User: The target is a HypC/HybG/HupF family hydrogenase formation chaperone from bacteria.

Target sequence: MCLSIPGKLIEITSDIDPLFRTGKVSFEGVNKEVNLTMVPEAKIGDYVLVHVGTAIGTIDEDEAQKTFQLLKEMGELEDEDFKNWAARSDEKG

Starting minibinder: SSELRRVIEEALRDYEVIQEVLGASPRTARYLKRRLREILEEEGLDVARRVMRLLRASRRRIERAESEEERISIAAEAENRLQRLLKRAMA

In silico complex, binder last:
Amino acid sequence: MCLSIPGKLIEITSDIDPLFRTGKVSFEGVNKEVNLTMVPEAKIGDYVLVHVGTAIGTIDEDEAQKTFQLLKEMGELEDEDFKNWAARSDEKG
Amino acid sequence: SSELRRVIEEALRDYEVIQEVLGASPRTARYLKRRLREILEEEGLDVARRVMRLLRASRRRIERAESEEERISIAAEAENRLQRLLKRAMA
């Protein structure tokens, strides 16, 4: 089962075309580059729900914090799931 | 250009399935499809065929998937691969 993880959009790293929109998203201090094509209206400061390195929607700040905390408490952010997600954006295209 | 147009139309039909699985609004879906069409028209047949093959393979995997979670994962990966492919082609 793949995780959908909420995070804060802190930087737009590519915006030359709607299909190339990417941004840096912070997940409680862990920053990852995320594909933003599905959320063309997301802005810096918005929270996005990320699935397999792709933002699939926006979520308000309060809900994002609650969701992230619930995922941690329920073990949905186990080391292996988090490592797999993190490794995808860093080393392999 | 009739071959290019046919390839682009096939790619766009398959992309629509990807977008639907990812929950794109009708407005977002139309916008992204228009942009993809424009890019493929500019980049030409070789790039268009690569995109068509990527999206067709992803659609077939979605059709074989046994859960919605699996379908969403396949679609999300397809979106990422599309973005990488287009970035390389336009670099």

Advisor: All structures and outcomes here are computed predictions about the interface, untested by experiment.

User: What does the binder replacement Glu79Lys do?

Advisor: It is predicted to be harmful. In helix 4, Glu79 hydrogen-bonds to target Thr37 and, through its backbone, to target Asn35. With lysine, no reliable complex emerges, suggesting that positive charge fits poorly here.

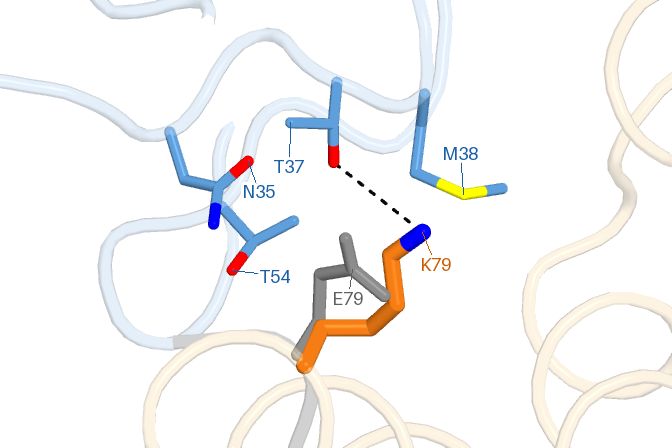
Glu79Lys beside target Asn35, Thr37, Met38 and Thr54, with the old side chain gray, the new orange and the target blue. These views use one predicted model apiece and draw its polar contacts as dashes; only those that persist from model to model count as bonds in the text.

User: And Thr28Trp, in helix 2?

Advisor: The prediction is neutral. Tryptophan keeps threonine's contact with target Pro40, reaches Pro18 and hydrogen-bonds to the Thr37 backbone. These additions bring no clear benefit, so the starting design remains the running best.

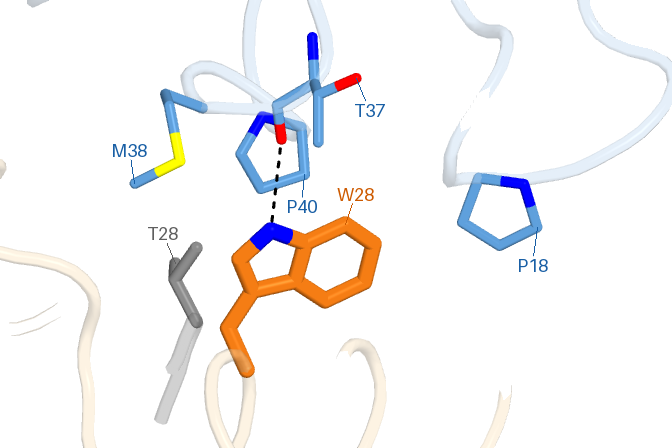
Thr28Trp with target Pro18, Thr37, Met38 and Pro40.

User: What about Glu79Met?

Advisor: This predicted gain becomes the running best. Methionine retains the backbone bond to target Asn35 and trades the Thr37 hydrogen bond for packing against Met38. A flexible, nonpolar side chain seems to suit that neighbor.

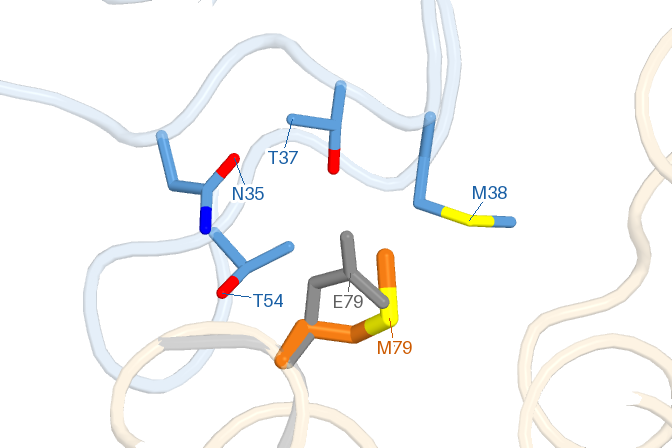
Glu79Met with target Asn35, Thr37 and Met38.

User: How does Leu32Trp fare?

Advisor: It is predicted to be strongly deleterious. Leu32, in helix 2, rests against target Pro18 and Leu19. The variant cannot be placed with confidence, perhaps because tryptophan is too bulky for that space.

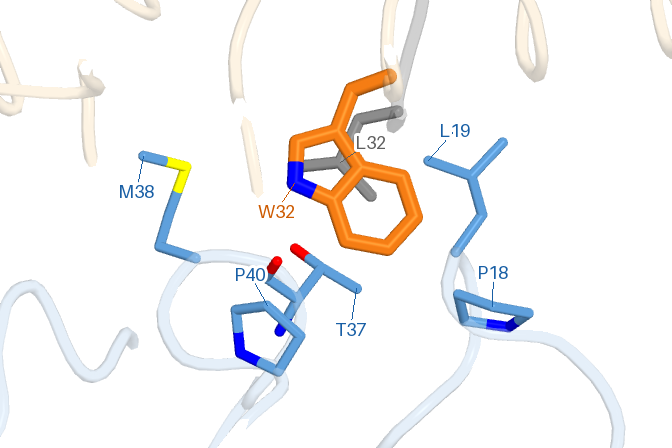
Leu32Trp among target Pro18, Leu19, Thr37 and Met38.

User: And Asn80Glu, in helix 4?

Advisor: That is a large predicted loss. Asn80 hydrogen-bonds to target Asn35, Thr54 and the Val52 backbone, while glutamate yields no dependable arrangement. Longer, charged and unable to donate hydrogen bonds, its side chain probably mismatches this site.

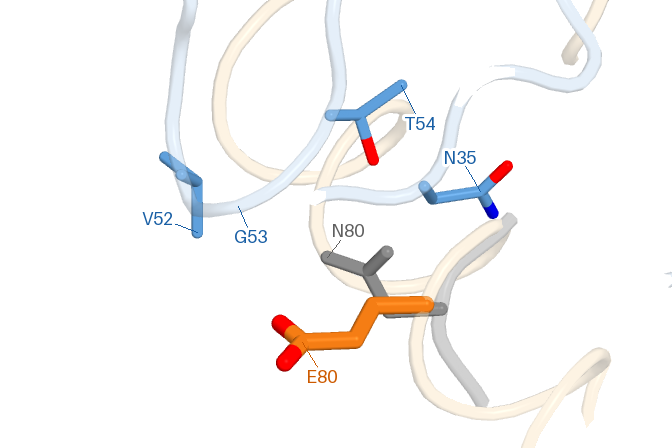
Asn80Glu with target Asn35, Val52 and Thr54.

User: What happens with Gln83Lys?

Advisor: It is predicted to be very harmful. Gln83, a turn further along helix 4, touches target Phe20 and hydrogen-bonds to the Leu19 backbone. Lysine leaves the binder's placement uncertain, possibly because its charge is hard to accommodate.

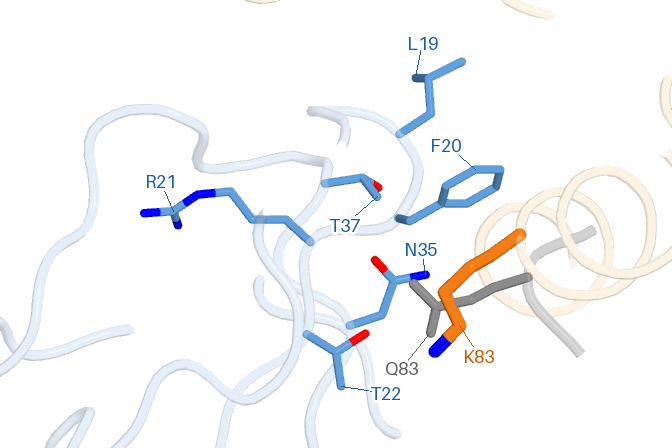
Gln83Lys near target Leu19, Phe20, Arg21 and Asn35.

User: What about Leu22Met, in helix 1?

Advisor: A loss is predicted. Leucine contacts target Met38, and methionine adds Thr54 and Ile56. The wider reach does not explain the result, though ordering a more flexible chain may carry a cost.

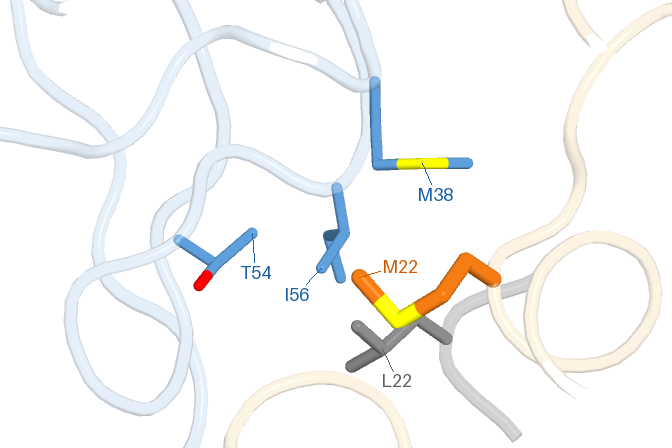
Leu22Met with target Met38, Thr54 and Ile56.

User: How about Ile72Leu+Ser73Thr+Met90Ala?

Advisor: This helix 4 combination is predicted to be beneficial and becomes the running best. Leu72 keeps target Cys2 and His51 and adds Ile56. Thr73 preserves the hydrogen bond to target His51 and, with one more methyl group than serine, meets Val52. Ala90 still touches target Phe20. Binder Tyr31 also gains target Pro40, and binder Leu32 gains target Thr37 and Met38. No single replacement can take the credit.

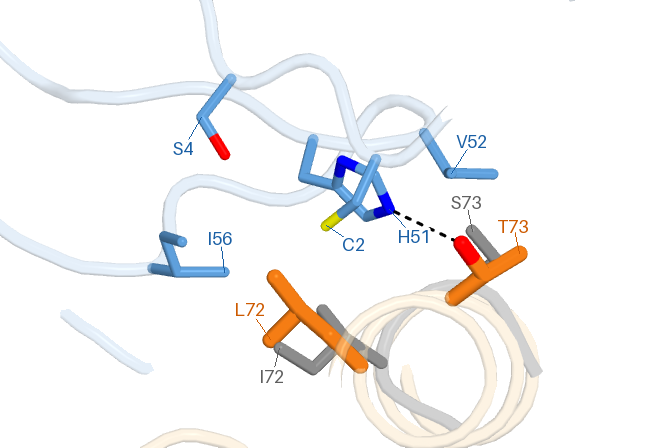
Ile72Leu+Ser73Thr with target Cys2, His51, Val52 and Ile56.

User: And Ile39Leu+Leu72Tyr+Thr73Asn?

Advisor: Together they are predicted to be deleterious. Leu39, in helix 2, keeps target Leu19 and adds Phe20. However, Tyr72 loses target Cys2 and Ile56, and Asn73 loses target Val52, although both retain target His51. Thinner packing there may be responsible, but the effects cannot be separated.

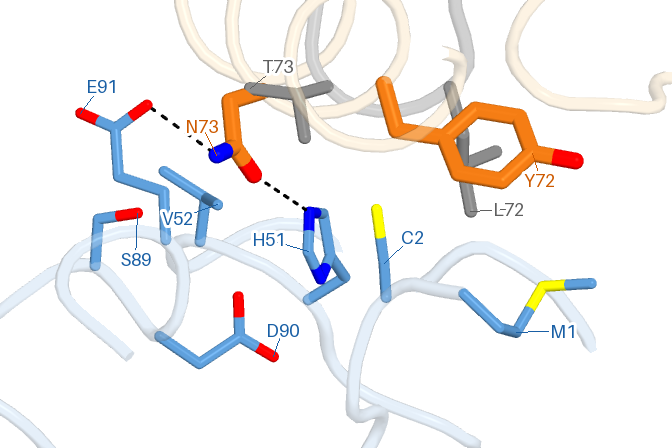
Leu72Tyr+Thr73Asn near target Met1, Cys2, His51 and Val52.

User: What does Tyr31Arg+Arg56Glu+Asn80Thr do?

Advisor: This variant is a predicted loss. Arg31 gives up tyrosine's packing against target Pro18 and Pro40, while binder position 56, in helix 3, has no lasting contact either way. Thr80 bonds to target Thr54 but no longer to Asn35 or Val52. Either set of missing contacts could contribute.

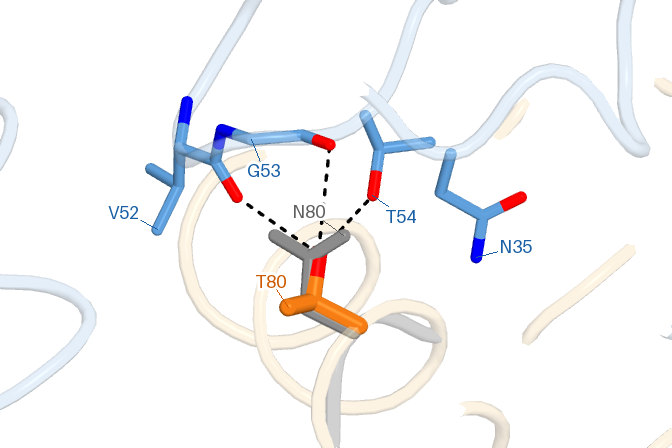
Asn80Thr with target Asn35, Val52 and Thr54, the old binder overlaid on the new pose.

User: What about Gln83Ile?

Advisor: The predicted loss is large. In the running best, Gln83 lies against target Phe20 and hydrogen-bonds to Asn35, Thr37 and the backbones of Leu19 and Arg21. Isoleucine only packs against target Asn35, which loses its bond to the binder's Met79 backbone. A branched, nonpolar chain may crowd this polar site.

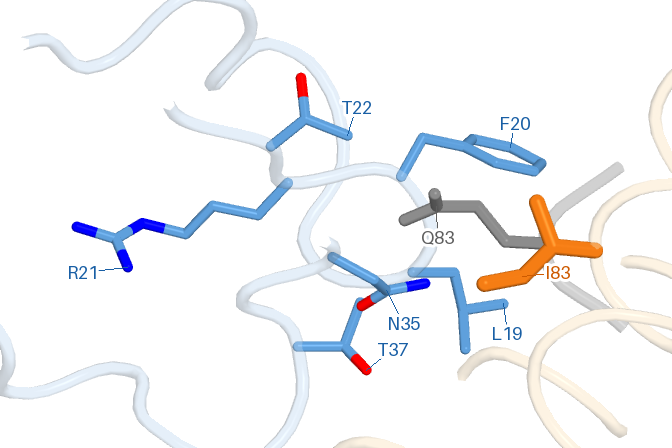
Gln83Ile among target Leu19, Phe20, Arg21, Asn35 and Thr37.

User: And Met79His?

Advisor: It is predicted to be highly deleterious. Like methionine, histidine packs against target Thr37 and Met38, and it hydrogen-bonds to Asn35 and Thr37. Yet binder Tyr31, Leu32 and Ile39 lose target Pro40, Met38 and Leu19, respectively. Although Leu32 gains target Pro18, the rigid ring may disturb how helix 2 sits.

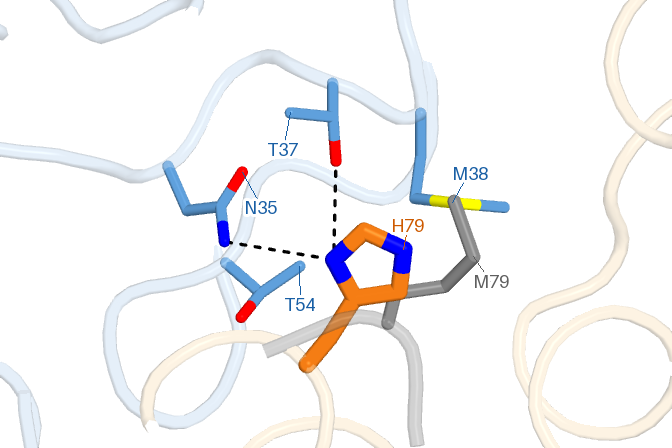
Met79His with target Asn35, Thr37 and Met38.

User: How does Ile39Phe fare?

Advisor: It is predicted to be helpful and is carried forward as the running best. Isoleucine touches only target Leu19, whereas phenylalanine also reaches Phe20. The aromatic ring plausibly covers this hydrophobic loop better, even though binder Leu32 loses target Leu19.

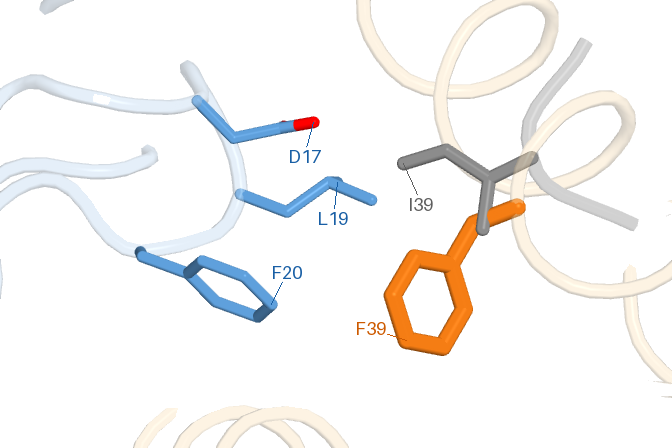
Ile39Phe beside target Asp17, Leu19 and Phe20.

User: What happens with Gln83Gly?

Advisor: It is predicted to be harmless, though the running best keeps glutamine. Glycine only grazes target Leu19, Phe20 and Asn35, and glutamine's hydrogen bonds vanish, as does binder Asn80's bond to target Asn35. The contacts do not explain this tolerance. It suggests that lysine and isoleucine suffer more from what they introduce than from what they remove.

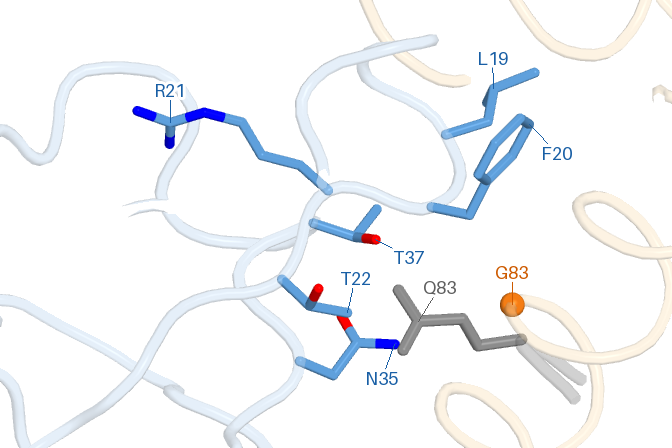
Gln83Gly near target Leu19, Phe20 and Asn35.

User: And Met52Arg, in helix 3?

Advisor: It is predicted to be neutral and is not kept. Neither side chain engages the target consistently, which probably explains why the added charge matters little.

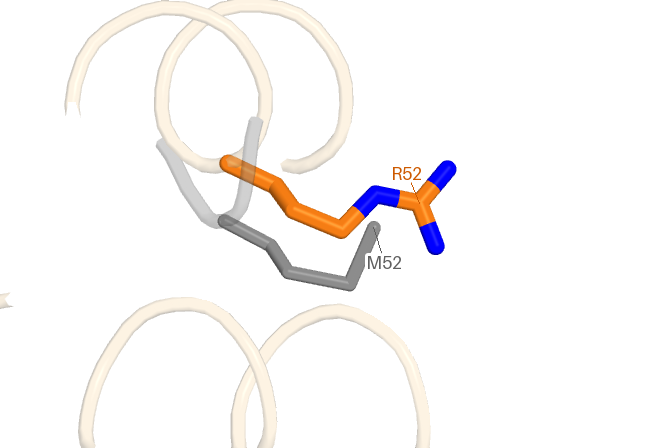
Met52Arg, with no target residue near enough to draw.

User: What about Asn80Pro?

Advisor: Proline is predicted to be harmful. It merely brushes target Asn35, Val52 and Thr54, asparagine's hydrogen-bond partners, and binder Leu32 and Met79 both lose target Thr37. Besides removing polar contacts, proline may distort helix 4.

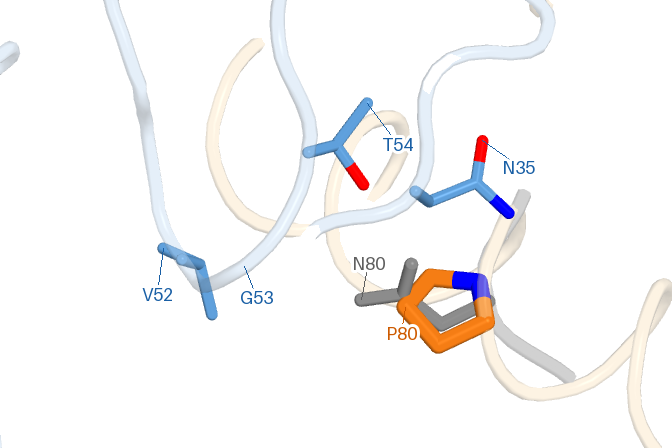
Asn80Pro with target Asn35, Val52 and Thr54.

User: What does Leu22Phe do?

Advisor: It brings a predicted loss. Phenylalanine keeps target Met38 and adds Ile56, and binder Gln19 gains target Met38, but binder Met79 loses target Thr37. The ring may unsettle nearby packing; as with methionine here, reaching further does not help.

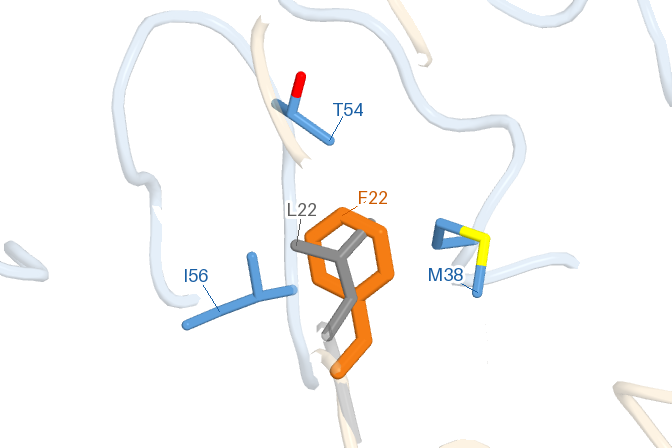
Leu22Phe with target Met38, Thr54 and Ile56.

User: Which design is best overall?

Advisor: The one carrying Ile39Phe+Ile72Leu+Ser73Thr+Glu79Met+Met90Ala, a large predicted gain over the start, with a confidently modelled interface.

Final sequence: SSELRRVIEEALRDYEVIQEVLGASPRTARYLKRRLREFLEEEGLDVARRVMRLLRASRRRIERAESEEERLTIAAEAMNRLQRLLKRAAA

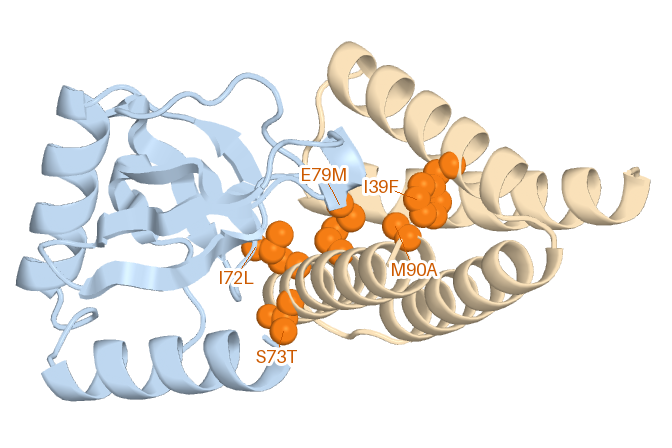
The final complex, with the target pale blue, the binder pale orange and the replaced side chains as orange spheres.

User: What does this target want from a binder?

Advisor: The predictions favor hydrophobic packing from helices 2 and 4 around a polar center. Binder Phe39 covers target Leu19 and Phe20, while binder Leu32 and Met79 meet target Thr37 and Met38. Nearby, binder Tyr31 rests on target Pro18 and Pro40, and binder Arg35 forms a salt bridge with target Asp17, though neither is varied alone. Binder Leu72 and Thr73, beside target His51, are favored as a group with Ala90.

At the center, the predictions prefer asparagine at binder position 80, bonding to target Asn35, Val52 and Thr54, and accept glutamine or glycine at 83. They disfavor methionine or phenylalanine at 22, tryptophan at 32, lysine or histidine at 79, glutamate or proline at 80, and lysine or isoleucine at 83. A side chain's fit in size and polarity appears to matter more than how many target residues it reaches.